Side-chain changes in a minibinder against a ribosomal-protein-alanine N-acetyltransferase

The target, from Bacillaceae: MFMTERCELLAISAKDYESVLMLYVDEDVRKYLDGTVDEISFAIRFQMMLESNHYWTVRLKATNEFIGLVCLDTGHDRINTEIGYQFLPAFWGKGYAKEVIEKVIEYGFHSLNLTTIVAETPTLNERACRLLKRVGMKCEKTLKRFGSDQSMFSIQKGAWHRVNNMINR

The 72-residue starting binder: DDREEIRRLYREAARAAERGDREGFRRYYSRLVTEMKARREEFLEAVREVYREDPPLARVLAEFLAEQYGGR

Structure prediction before any mutation:
Amino acid sequence: MFMTERCELLAISAKDYESVLMLYVDEDVRKYLDGTVDEISFAIRFQMMLESNHYWTVRLKATNEFIGLVCLDTGHDRINTEIGYQFLPAFWGKGYAKEVIEKVIEYGFHSLNLTTIVAETPTLNERACRLLKRVGMKCEKTLKRFGSDQSMFSIQKGAWHRVNNMINR
Amino acid sequence: DDREEIRRLYREAARAAERGDREGFRRYYSRLVTEMKARREEFLEAVREVYREDPPLARVLAEFLAEQYGGR
């Protein structure tokens, strides 16, 4: 468990099933994540998330409302650790995603001793691309997956230390 | 019991996916869908039990479905 200014990040547990399902069946959330997931497929994947130690639910401190899910997991390249995130649409545009992503990157570098963190998003997802740049990641390349262009972002631990020195006071 | 049958169907779907048996996978997965609709809580517990009993096989089906239904 760890905290941001406004959010609490908790290791995913069995009680989170219904909350996390809300993300996976929401068409707006899944627009750039290859679409919604039917419940049987979700149930099987949810158990895999529970077996991981790097999936966290995101809740507002003030209200205890579930607002999203964030993870550090093996990337599509099967080499680097990738950050993934999904937030309910009611909580978009309020800075929650940036706040949470910065905290998880710091945790990955500081607590997990990762040297590189990557993120991949469809190039057409301009909001996600801007968000990733704002947290200090660089677009390293574009590539084609499943018939669409993907932008691959990365950040190195050394570069994060310089970018984040004011946040990590 | 109901959970034992769901676990059996899960394992058979996973084995079918692993060996590339499209017709077998379709049949076992269709029955899993029926079980989920009929006995949701037993289904969820059965999935948890397969992960406990045979984690490598349980992961085969999970990864196969993730590839079919949007990755992460």

The site centers on a target helix bearing Glu39, Ile40, Ser41, Ala43, Ile44, Arg45, Gln47, Met48 and Glu51, along with the preceding loop and nearby Tyr17, Tyr24 and Arg30. Every structure and binding change here is a computational prediction, not an observation. Each step makes substitutions in the best binder so far, called the reference, and is judged against it.

Step 1 combines L32Y, R48A and A66E. Leu32 in helix 2 grazes target Ile40, Arg48 in helix 3 lies against target Gln47, and Ala66 in helix 4 meets target Arg45. Predicted affinity is far lower. No reliable bound arrangement emerges, so the loss cannot be traced to any one substitution.

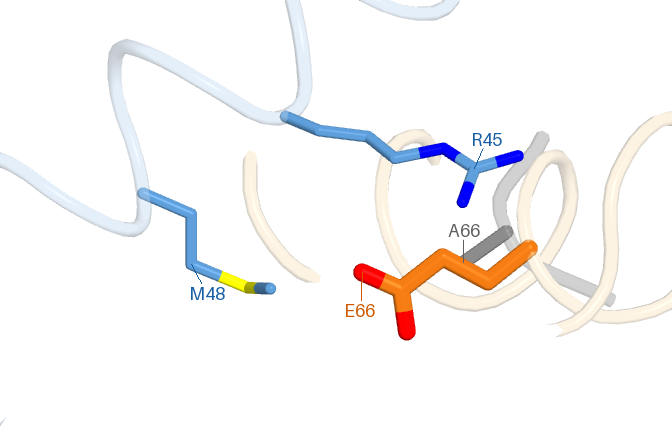
A66E near target Arg45 and Met48, with the old side chain gray, the new one orange and target residues blue. In every panel, a dashed line is a polar contact in that particular model; some don't hold up in repeat predictions, and the text doesn't count them.

Step 2 is L44F, in helix 3, where the leucine rests on target Tyr17. The variant is predicted to bind much more weakly. The ring keeps Tyr17 and adds target Ala43, but binder Val47 loses target Ile44. In this setting, the extra bulk may disturb the neighboring packing.

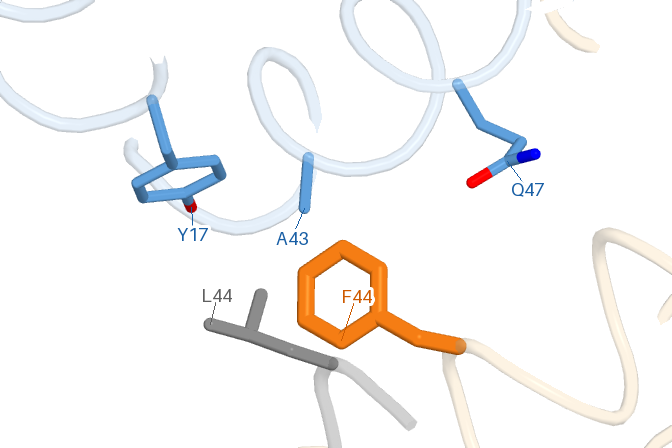
L44F with target Tyr17, Ala43 and Gln47.

Step 3 is Y51F, also in helix 3. The tyrosine hydrogen-bonds to the backbone of target Ile44 and lies against target Gln47, Met48 and Glu51. Predicted affinity increases, and this becomes the reference. Phenylalanine gives up the hydrogen bond but packs against all of those residues. Binder Tyr29 gains a hydrogen bond to target Ser41, while binder Leu65 and Ala66 lose their packing on the target. Burying a hydroxyl costs it its bonds to water, so a plain ring may sit more comfortably beside isoleucine and methionine.

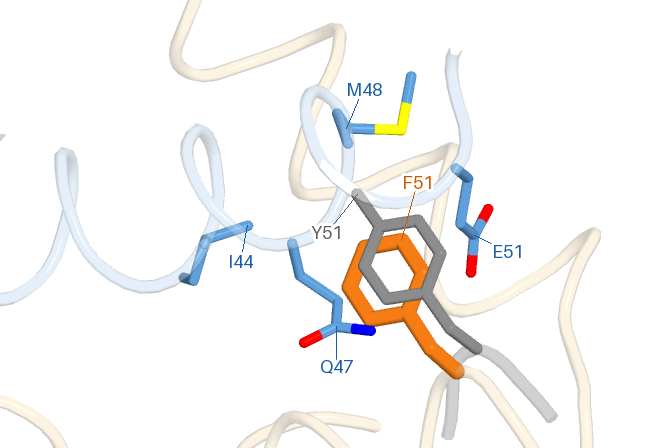
Y51F with target Ile44, Gln47, Met48 and Glu51.

Step 4 brings together Y29F, F43R and G71S. Tyr29 in helix 2 and Phe43 in helix 3 both touch target Ile40, Tyr29 also bonds to target Ser41, and the backbone of Gly71 in the tail bonds to target Arg45. The set is predicted to be strongly deleterious. Binder Arg43 forms a salt bridge with target Glu39 and binder Ser71 bonds to Arg45, but Phe29 only brushes Ser41, and binder Met36 and Phe51 lose some packing. The new polar contacts probably cannot repay the loss of aromatic cover over Ile40, though the effects are not separated.

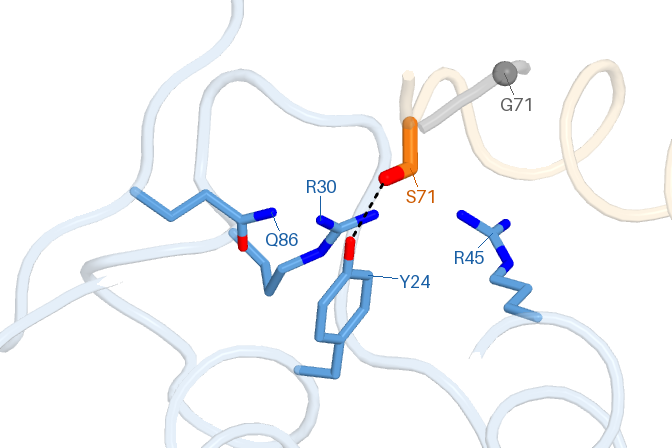
G71S with target Tyr24, Arg30, Arg45 and Gln86.

Step 5 makes Y29W, R40N and L44F. Tyr29 contacts target Ile40 and Ser41, Arg40 in helix 3 forms salt bridges with target Glu18 and Glu39, and Leu44 touches target Tyr17. Predicted affinity decreases sharply, and the binder has no dependable placement. Asparagine cannot make salt bridges and the larger rings may crowd the interface, but either explanation is conjecture.

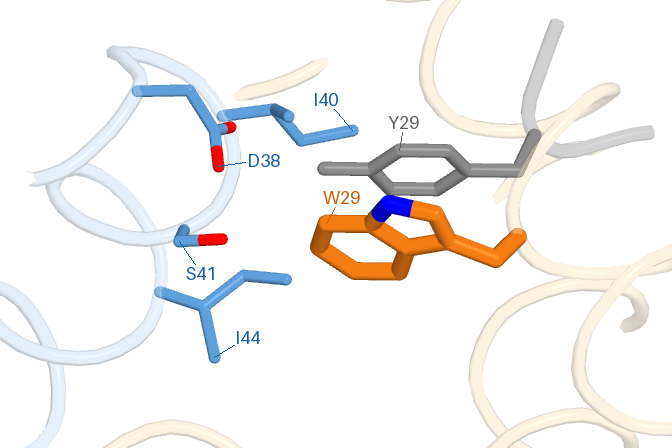
Y29W with target Asp38, Ile40, Ser41 and Ile44.

Step 6 consists of Y10A, L61Y and G70I. Tyr10 in helix 1 and Leu61 in helix 4 both touch target Ile44, while the backbone of Gly70 bonds to target Asp34. This binder is predicted to bind far more weakly, with its position on the target uncertain. Reshaping the cover over Ile44 could be responsible, as could stiffening the tail.

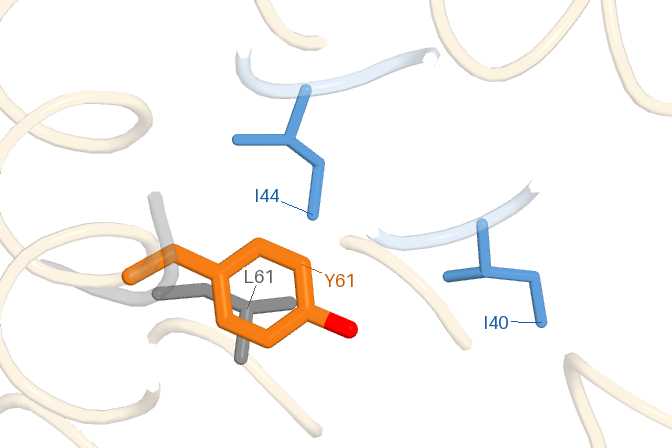
L61Y with target Ile40 and Ile44.

Step 7 joins M36F and K37E in helix 2 with L44F. Met36 lies on target Glu39 and Ile40, Lys37 has no lasting target contact, and Leu44 rests on target Tyr17. Predicted affinity is higher, and all three substitutions pass into the new reference. Both new rings keep the old contacts and reach target Ala43, while Glu37 stays clear. Binder Phe43 and Leu65 pick up target Ile44 as Val47 and Phe51 let go of it. Leu65 also regains target Ser41, and binder Arg40 loses target Glu18.

The rings may fill the space around the small alanine better together. L44F alone was predicted to be strongly deleterious in step 2, before Y51F was present, so its effect seems to depend on its surroundings. No single substitution can take the credit.

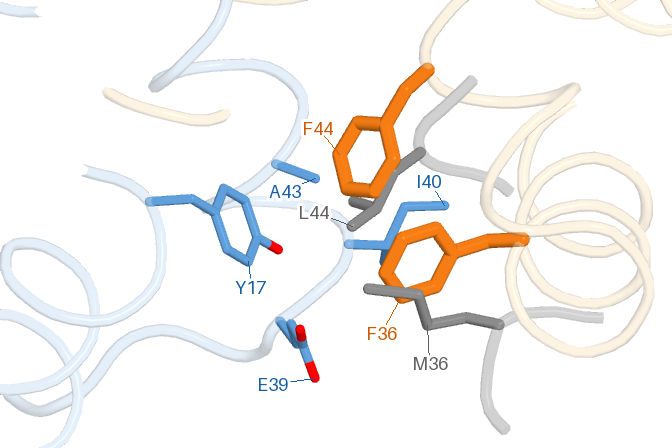
M36F and L44F with target Tyr17, Glu39, Ile40 and Ala43.

Step 8 introduces D2A, T34E and Q68L. Asp2 in helix 1 and Thr34 in helix 2 have no stable target contact, and Gln68 in helix 4 skims target Asp34. The combination is predicted to be neutral, so the reference stands. The replacements are just as peripheral, which probably explains the tolerance.

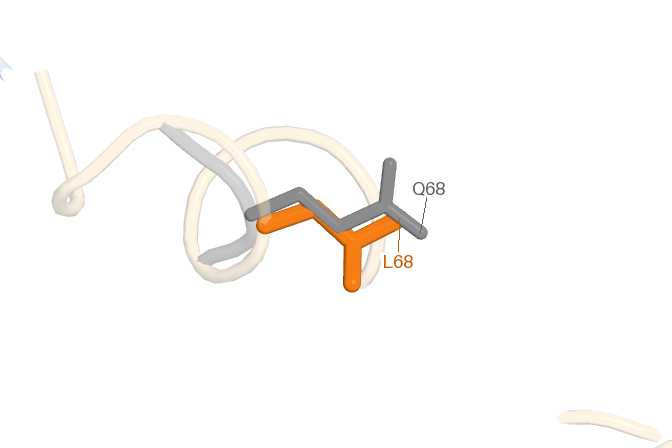
Q68L, with no target residue close enough to show.

Step 9 is L61F, at a leucine that now only grazes target Ile44. Predicted affinity is lower. The phenylalanine does pack against Ile44, so the contacts do not explain the drop. A ring may be awkward to accommodate here, which would also fit the tyrosine in step 6.

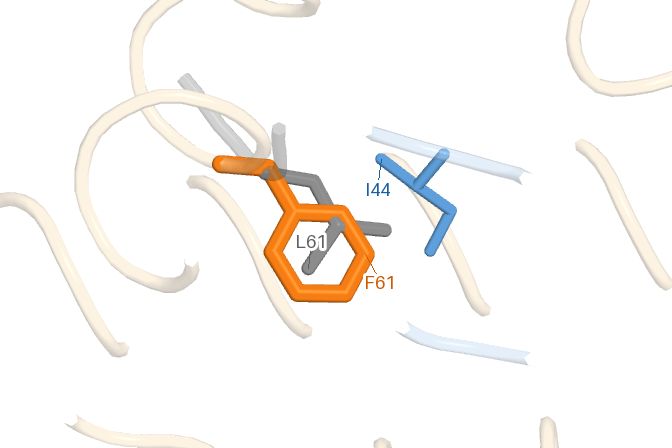
L61F with target Ile44.

Step 10 is R39H, in the loop between helices 2 and 3, where the arginine makes no sustained target contact. Predicted affinity is essentially unchanged, and the substitution is not kept. Histidine makes none either, suggesting that this positive charge matters little.

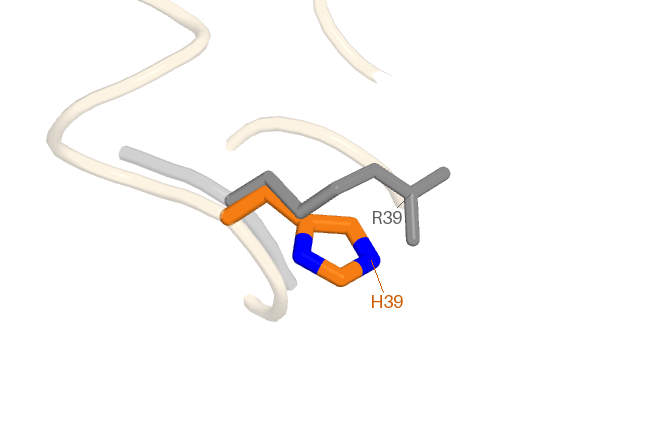
R39H, with no target residue within drawing range.

Step 11 is R26E, at a helix 2 arginine that does not steadily engage the target. The charge reversal is predicted to be neutral and is left behind. Glutamate also stays out of the interface, presumably facing solvent.

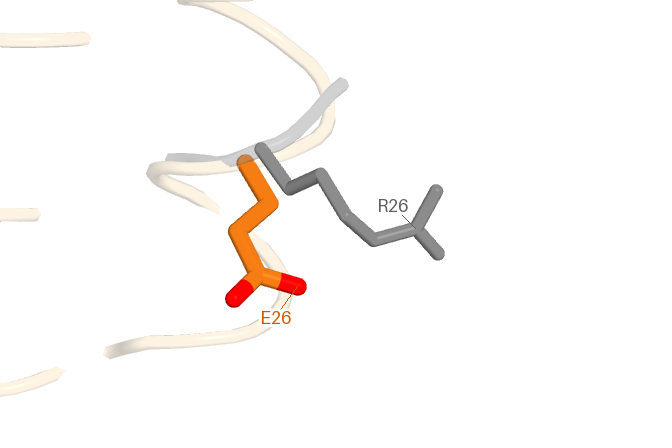
R26E, with no target residue near enough to draw.

Step 12 applies R40A, A62I and G71H. Arg40 pairs with target Glu39, Ala62 in helix 4 sits against target Met48, and Gly71 now has no regular partner. Predicted affinity decreases steeply, and the binder shifts on the target. Ala40 loses contact, binder Ile62 meets target Ile44 and Arg45, and His71 touches target Gly35. Helix 3 gains contacts with target Gln47 and Glu51, but binder Tyr29, Leu65 and Tyr69 lose theirs with target Ser41, Ile44 and Val37, respectively. The missing salt bridge and the added bulk at position 62 are both plausible causes.

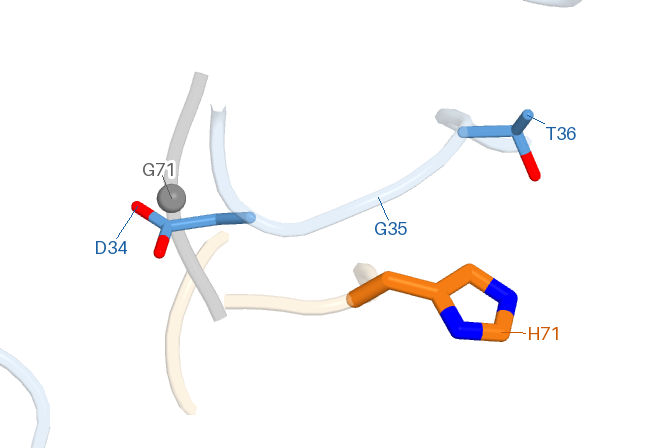
G71H with target Asp34, Gly35 and Thr36, the old binder superimposed on the new pose.

Step 13 is E63L, in helix 4, where the glutamate lightly touches target Met48. The variant is predicted to bind about as tightly as the reference, which stays. Leucine packs on Met48, and binder Arg72 gains a hydrogen bond to the backbone of target Thr74. These contacts may be too exposed to add much.

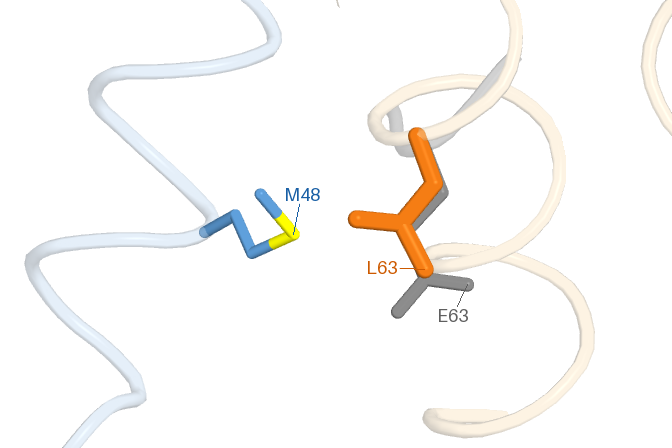
E63L with target Met48.

Step 14 is R40L, at the arginine paired with target Glu39. Predicted affinity is much lower. Leucine still touches Glu39 but cannot balance its charge, and binder Tyr29 loses its bond to target Ser41. With asparagine and alanine also appearing here in variants predicted to be much weaker, this isolated substitution points to the salt bridge as important.

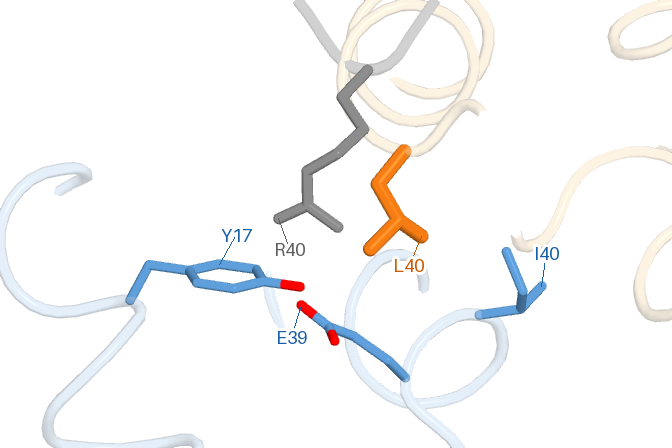
R40L with target Tyr17, Glu39 and Ile40.

Step 15 combines E63Q, G71Q and R72K. Glu63 brushes target Met48, Gly71 has no consistent contact, and the backbone of Arg72 bonds to target Arg30. The set is predicted to be neutral and is not adopted. Gln63 packs on Met48 and Gln71 on target Phe146, while Lys72 disengages and binder Tyr29 loses its bond to target Ser41. Either these contacts are minor or the gains and losses cancel.

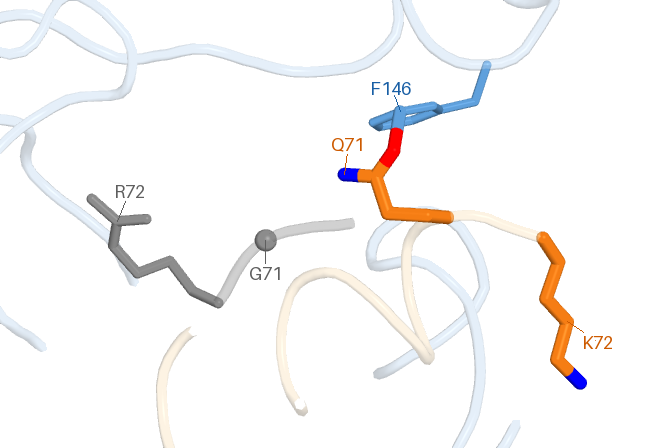
R72K and G71Q with target Phe146, the old binder superimposed on the new pose.

The best design overall comes from step 7 and carries M36F, K37E, L44F and Y51F. It has a confidently modelled interface and is predicted to bind more tightly than the starting binder.

Its sequence: DDREEIRRLYREAARAAERGDREGFRRYYSRLVTEFEARREEFFEAVREVFREDPPLARVLAEFLAEQYGGR

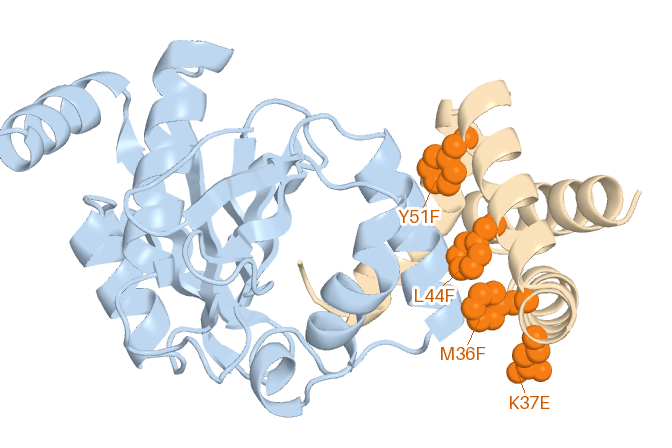
The final complex, target pale blue and binder pale orange, with side chains that differ from the start as orange spheres.

The predictions favor a close-fitting, largely nonpolar cover over the target helix. Binder Tyr10, Tyr29, Val33, Phe36, Phe43 and Leu65 surround target Ile40 and Ile44, and Phe36 and Phe44 meet target Ala43, with Phe44 also on target Tyr17. Further along, binder Val47, Arg48, Phe51, Arg59 and Ala62 cover target Gln47 and Met48, while Tyr69 holds the preceding loop. Many of these positions were never varied alone. The clearest preferences are phenylalanine over tyrosine at binder position 51, leucine over phenylalanine at 61, and a positively charged arginine at 40, facing target Glu39.

The predictions argue against removing that charge, or enlarging side chains merely to add contacts: phenylalanine at 44 is favored only in company with the other retained substitutions. The changes tried at peripheral binder positions 2, 26, 34, 39, 63, 68 and 72 appear tolerated, but offer no predicted gain.